Substitutions in a minibinder against Thermaerobacter subterraneus XerD

The target was the site-specific recombinase XerD from Thermaerobacter subterraneus.

Target sequence: MEAAILRFLKSLEAQGRSASTLKAYRWWLGRYARWCEEAGVDFRKASYQDMERFRDWLVAQGIQPQSRRQTITAVRSFYDFLAREGEVPANPVPRGLR

Starting binder sequence: ESESERRERENRALDRFIFEMLLGGSVDPSKVEEARSAARSMSDADRRIIVEALRRSDPSEALLEELLRRVSDPEAKRLVRLFLEALRRSQ

Predicted starting complex, target first:
Amino acid sequence: MEAAILRFLKSLEAQGRSASTLKAYRWWLGRYARWCEEAGVDFRKASYQDMERFRDWLVAQGIQPQSRRQTITAVRSFYDFLAREGEVPANPVPRGLR
Amino acid sequence: ESESERRERENRALDRFIFEMLLGGSVDPSKVEEARSAARSMSDADRRIIVEALRRSDPSEALLEELLRRVSDPEAKRLVRLFLEALRRSQ
């Protein structure tokens, strides 16, 4: 999973995103990576239900609403990249998930 | 969860935080190794303080400066200082 995150961040850097934006995305995607490991979720096979469970986990951890939204946005952008690269069949993150 | 299992979980969490904080931009391998050494050597109490703060919150200068004040172990201070330095470089 770390290798895929690094490829995604490299693509954002090539698009001209700032160093502070890349560090923030790395942080939020690290949160998701830790959850995937603890929950036994293969990120390449994550379902819509897995995304809802991840959001519920963020709430249970006491993470603030704005930080939760930013985390989910980073995960959505990551899966958009993976779908474009053909590494996953589609983005599993529901449109209204917040 | 046993004390040993909690320590292993917290060690793994610190390793991920080191990866996340230090592997953006110009990476000095000696800084990464210094951070990992500090993480292994620090007291269990200060490891828990750092892990819990970073688990719940997004990193910021204010958070990392507060962590520097809260931890007492020199190895814990060294790790937090490395994180603060890395954060400041990416700003």

Every structure and binding change described here came from a model's predictions rather than from measurement.

1. The first variant changed S to E at position 57, in a binder loop, where the serine only grazed the target's W27 and R31. With this substitution, the complex was predicted to be about as stable as before. The glutamate brushed the same residues plus the target's Q64, but formed no salt bridge with R31, which may be why the added charge earned nothing. The starting design remained the parent sequence.

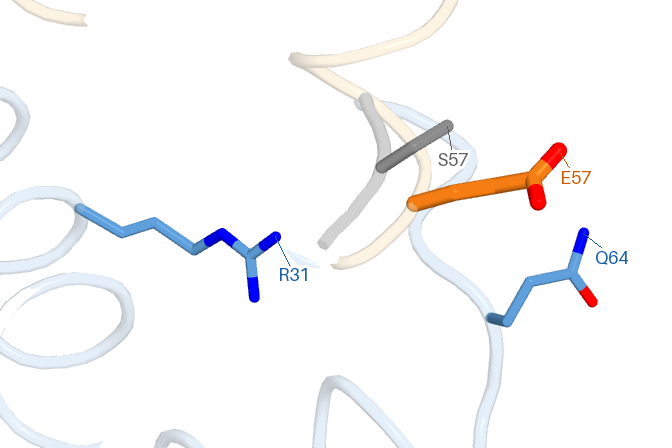
S to E at position 57 near the target's R31 and Q64, with the old side chain gray, the new one orange and target residues blue. In every panel, a dashed line is a polar contact in that particular model; some don't hold up in repeat predictions, and the text doesn't count them.

2. Next came A to G at position 86, in binder helix 5, where the alanine lightly touched the target's K23. The model suggested this variant would bind much as the parent did. Glycine kept the same faint contact, so the methyl group apparently contributed little. The substitution was not kept.

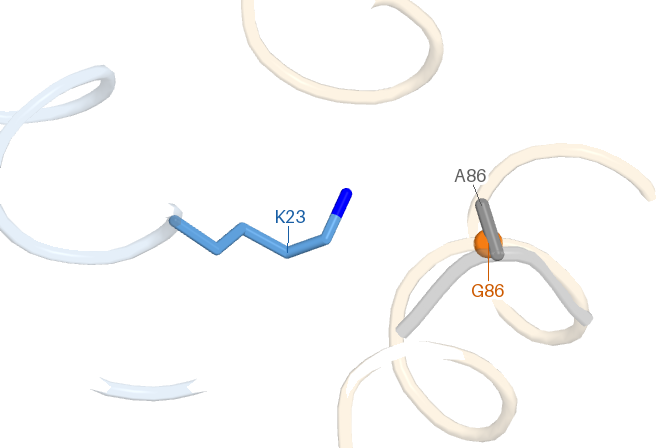
A to G at position 86, with the target's K23.

3. In binder helix 1, F to Y at position 17 altered a ring that packed against the target's W27. This variant was expected to bind more tightly than the parent. Tyrosine preserved the packing, and elsewhere the binder's R56 gained a backbone-to-backbone hydrogen bond with the target's Q64. The new hydroxyl had no evident partner, so the benefit may have come from a small shift in how the binder sat. This became the parent sequence.

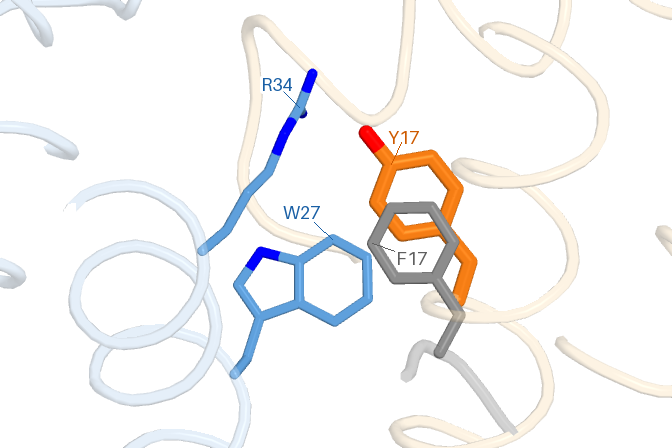
F to Y at position 17, with the target's W27 and R34.

4. The substitution D to S at position 58 replaced a binder loop residue that formed a salt bridge with the target's R31 and both packed against and hydrogen-bonded to its W28 and S67. In the prediction, it hurt binding badly. The model could not place the variant reliably on the target. Serine can hydrogen-bond, but it is shorter and uncharged, so losing the pairing with R31 was a likely cause. The parent kept D58.

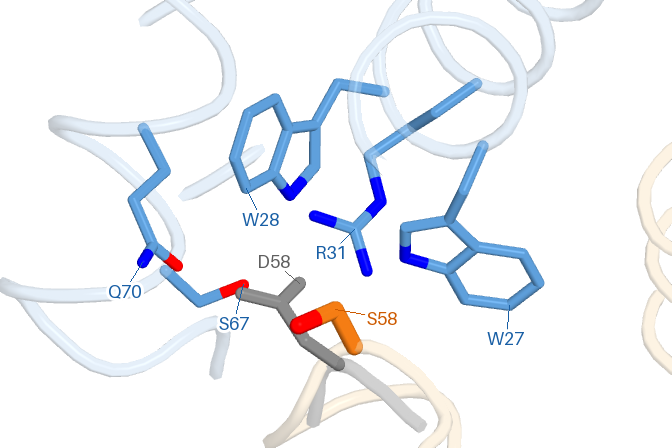
D to S at position 58, with the target's W27, W28, R31, S67 and Q70.

5. Back in the same loop, S to D at position 57 replaced a serine at the fringes of the target's W27, R31 and Q64. Predicted affinity stayed about where it was. Aspartate packed against Q64 but, like glutamate earlier, made no salt bridge with R31. A nearby arginine evidently did not guarantee a useful charge pair, and the parent was unchanged.

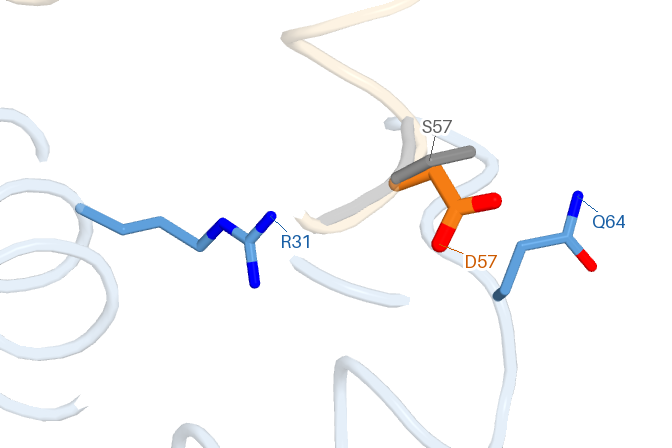
S to D at position 57, with the target's R31 and Q64.

6. With Y to V at position 17, the binder gave up a ring that lay against the target's W27. The computed effect on binding was unfavorable, and no trustworthy pose emerged. Valine is hydrophobic but short, and it probably could not cover the tryptophan as phenylalanine and tyrosine had. Its branching near the backbone also suits helices less well. Y17 stayed.

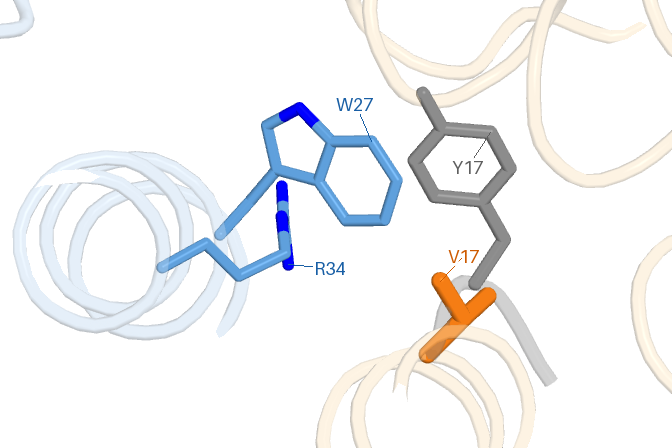
Y to V at position 17, with the target's W27 and R34.

7. The substitution D to E at position 58 lengthened the binder side chain that engaged the target's W28, R31 and S67. The resulting complex was predicted to be far less stable, and its arrangement was uncertain. Since the charge was unchanged, geometry was the likely problem: an extra methylene would shift the carboxylate relative to its partners. The variant was dropped.

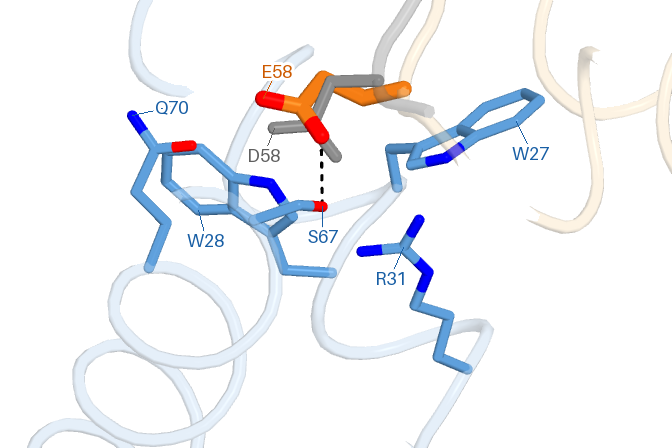
D to E at position 58, with the target's W27, W28, R31, S67 and Q70.

8. This variant combined M to Y at position 21, R to P at position 55 and R to L at position 56. In binder helix 1, M21 had packed on the target's W27 and made a backbone hydrogen bond to its K23. In helix 3, R55 had packed against the target's Q61 and hydrogen-bonded to its backbone, while R56 made the backbone bond with Q64. Given all three, the binder was predicted to bind much worse, with no dependable pose. Proline was a plausible culprit, since it disrupts helices and lacks arginine's hydrogen-bond donors, but the effects could not be separated. None was kept.

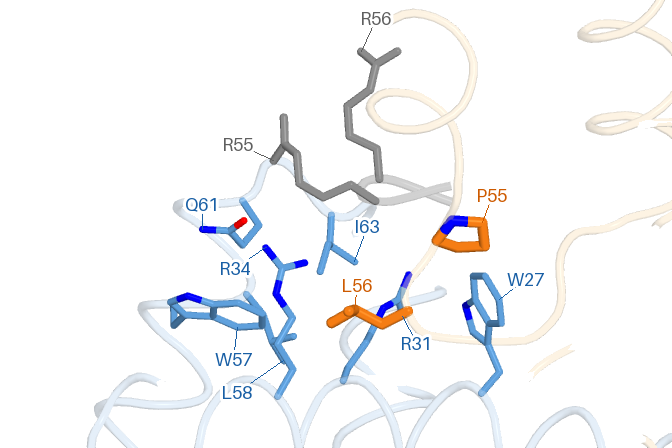
R to L at position 56 and R to P at position 55, laid onto the parent's pose, with the target's W27, R31, R34, W57, L58, Q61 and I63.

9. A single substitution, R to Y at position 56, changed the helix 3 residue whose backbone bonded with that of the target's Q64. The variant was expected to bind far more weakly than the parent, and the model found no convincing placement. A backbone bond needs no particular side chain, so the old contact did not explain this. A rigid ring may have fitted poorly here. The parent stood.

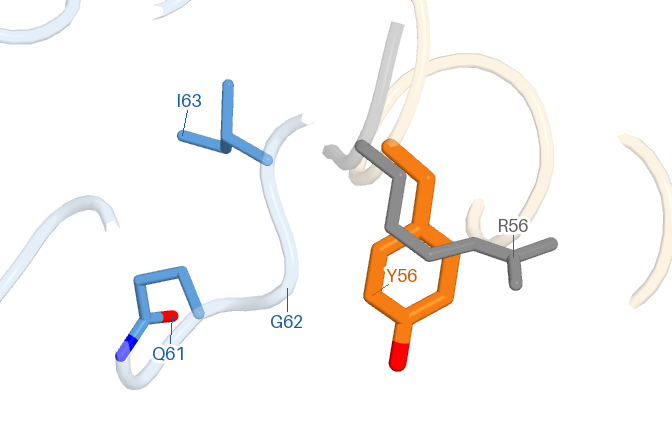
R to Y at position 56, with the target's Q61, G62 and I63.

10. Three substitutions came together in binder helix 1: R to W at position 16, F to W at position 19 and M to F at position 21. R16 had formed a salt bridge with the target's E37 but also packed against its like-charged R34. F19 had no consistent target contact, and M21 touched the target's W27 and K23. In the model, the combination helped binding. W16 packed against the target's E2, A33 and R34 and hydrogen-bonded to E37, W19 covered its E2, I5, L6 and R26, and F21 packed on W27. The binder's R9 also reached the target's E38, and Y17 gained packing and a hydrogen bond with R34. Hydrogen bonds were lost from the binder's R55, R56 and D58 to the target's Q61, Q64 and W28, respectively. Broader packing and relief of charge repulsion probably outweighed those losses, though no single substitution could be credited. All three entered the parent sequence.

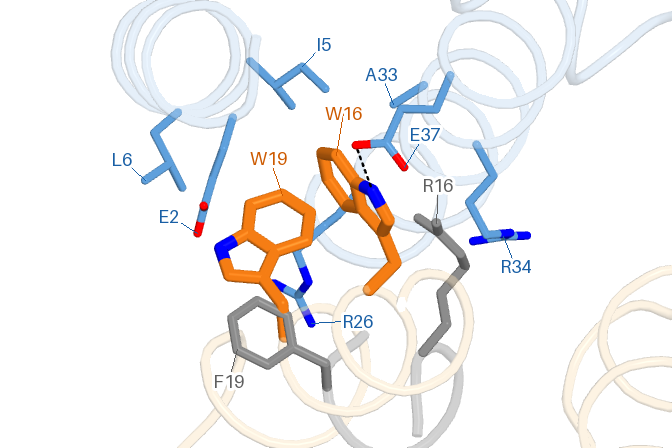
R to W at position 16 and F to W at position 19, with the target's E2, I5, L6, R26, A33, R34 and E37.

11. In the new parent, R to V at position 56 replaced an arginine that only skimmed the target's Q61 and I63. Modelled affinity was essentially unchanged. Valine packed against Q61, and the binder's D58 gained a hydrogen bond to the target's W27. Arginine thus seemed dispensable here, although the earlier tyrosine had been tried in a different parent, so the two results were not directly comparable. R56 was retained.

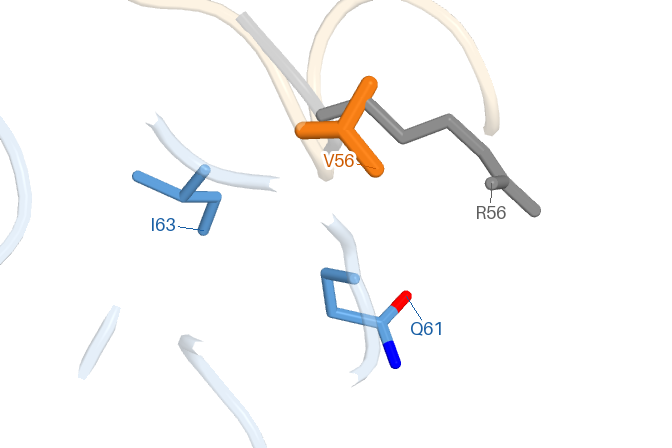
R to V at position 56, with the target's Q61 and I63.

12. The substitution D to E at position 58 was then made in this parent, where the aspartate had a salt bridge with the target's R31 and a hydrogen bond to its S67. The predicted effect on binding was unfavorable. Glutamate kept both interactions and added a hydrogen bond to the target's W28, so the contacts alone did not account for the decline. The longer, more flexible side chain may have paid a price in strain or lost freedom. D58 stayed.

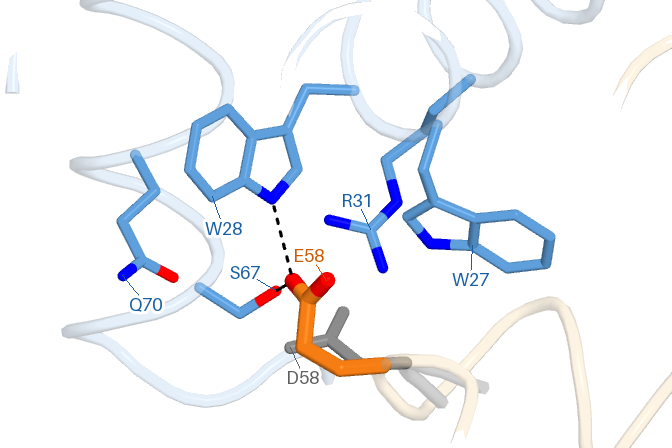
D to E at position 58 in the later parent, with the target's W27, W28, R31, S67 and Q70.

13. Another variant combined A to E at position 13, W to N at position 16 and S to L at position 57. The binder's A13 had grazed the target's R34, W16 had engaged its E2, A33, R34 and E37, and S57 had brushed its W27 and R31. With these substitutions, the complex was computed to be much less stable. E13 sat near the target's like-charged E38, N16 hardly reached R34, and L57 stayed peripheral. The binder's R9 also lost its packing on E38, and E20 lost contacts with the target's R26 and G30. Repulsion and the missing tryptophan could both have contributed. The set was discarded.

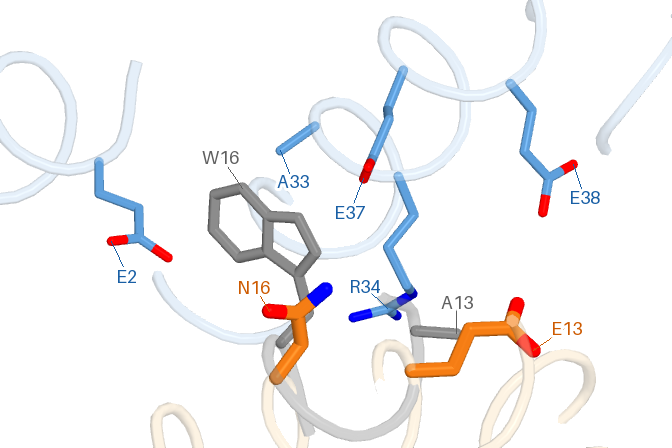
W to N at position 16 and A to E at position 13, with the target's E2, A33, R34, E37 and E38.

14. The substitution P to F at position 59 replaced a binder loop proline that rested against the target's W27. The variant was predicted to bind much worse, and no reliable pose was found. Although aromatic rings suited W27 from helix 1, this position may have needed proline's compact shape or its restraint on the loop carrying D58. The parent kept P59.

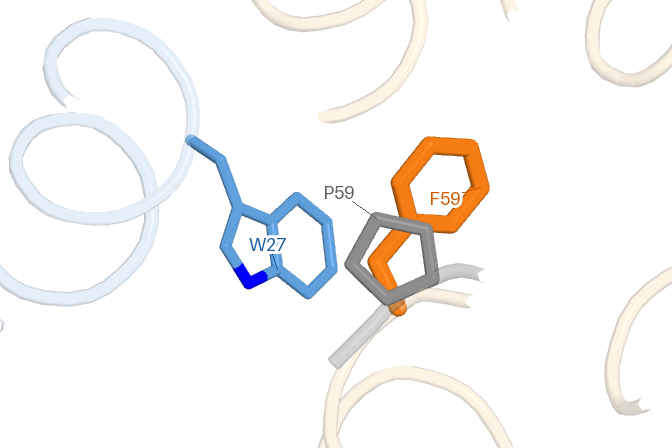
P to F at position 59, with the target's W27.

15. On its own, W to H at position 16 shrank the binder ring that packed on the target's E2, A33 and R34 and hydrogen-bonded to its E37. Binding was expected to be far weaker than the parent's, with the pose left unresolved. Histidine can also donate a hydrogen bond, but it is smaller and more polar, which suggested that tryptophan's broad surface mattered. W16 remained.

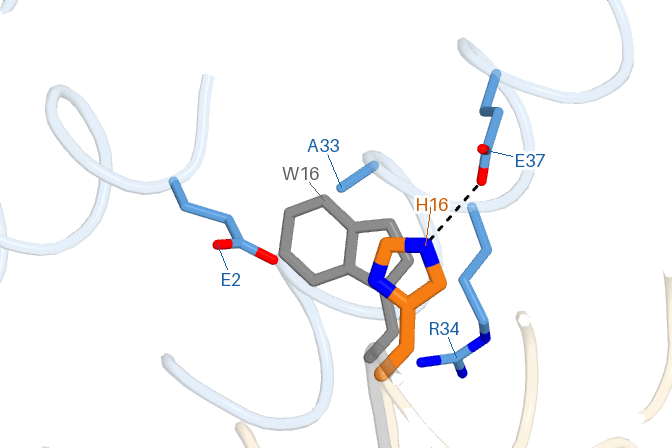
W to H at position 16, with the target's E2, A33, R34 and E37.

16. Also in binder helix 1, E to D at position 20 shortened a residue that formed a salt bridge with the target's R34, packed on its W27 and G30, and made a backbone hydrogen bond to its R26. The prediction showed a large loss of binding and gave no credible placement. Aspartate probably could not span the same surface and still reach R34, and it is also a poorer helix former. E20 was kept.

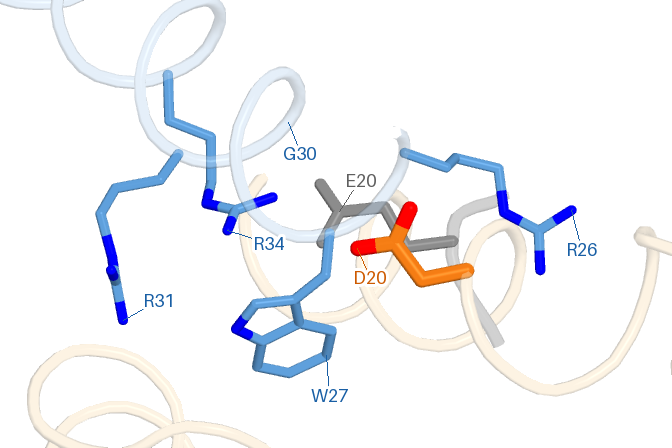
E to D at position 20, with the target's R26, W27, G30, R31 and R34.

17. The substitution L to A at position 23 trimmed a binder helix 1 residue that had no stable contact with the target in this parent. Predicted affinity rose substantially. Alanine only just touched the target's R26, too little to explain so large a change. Removing bulk may have let helix 1 and its aromatic residues settle better against the target, but that was only an inference. This became the parent sequence.

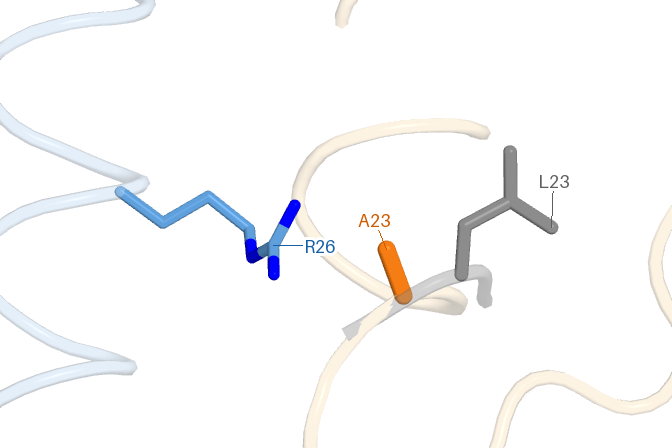
L to A at position 23, with the target's R26.

18. With P to V at position 59, the binder's proline against the target's W27 gave way to a side chain of similar size. The computed effect on binding was strongly unfavorable. Valine still packed on W27, so hydrophobic contact alone was apparently not enough. Together with the phenylalanine result, this pointed to a role for proline in shaping the loop. The substitution was rejected.

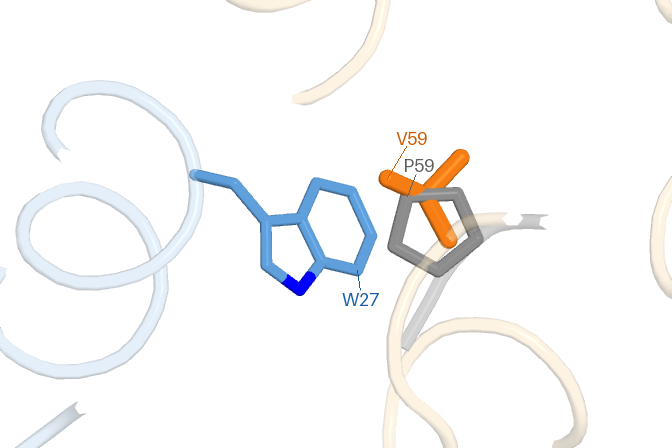
P to V at position 59, with the target's W27.

The best design overall was variant 17, which carried W16, Y17, W19, F21 and A23 as its changes from the start. It was predicted to bind far better than the starting design, with a confidently modelled interface.

Final binder sequence: ESESERRERENRALDWYIWEFLAGGSVDPSKVEEARSAARSMSDADRRIIVEALRRSDPSEALLEELLRRVSDPEAKRLVRLFLEALRRSQ

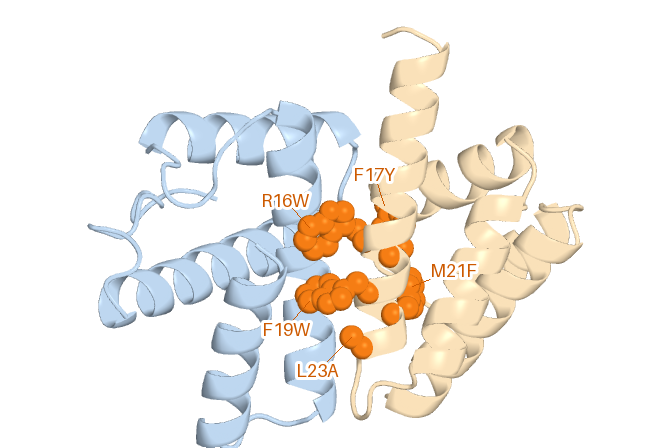
The whole final complex, with the target pale blue, the binder pale orange and side chains that differ from the start shown as orange spheres.

The predictions favored a binder that surrounded the target's W27, using Y17, E20, F21, L54 and P59, with an aromatic ring at 17 and proline at 59. They also favored large aromatics along helix 1: W16 against the target's A33, R34 and E37, and W19 over its I5, L6 and R26, although W19 and F21 were never tested alone. The two acidic anchors needed the right length as well as charge, with glutamate at binder position 20 for the target's R34 and aspartate at 58 for its R31 and S67. In the final model, the binder's R12 and R55 added salt bridges to the target's E37 and E38, respectively.

Alanine was preferred to leucine at binder position 23, while 57 and 86 tolerated the single substitutions tried. The predictions argued against smaller side chains at 16 and 17, swapping the acid lengths at 20 and 58, removing the charge at 58, replacing P59, and tyrosine at 56. Proline at 55 and an acid at 13, near the target's E38, also looked risky, but both were seen only in combinations.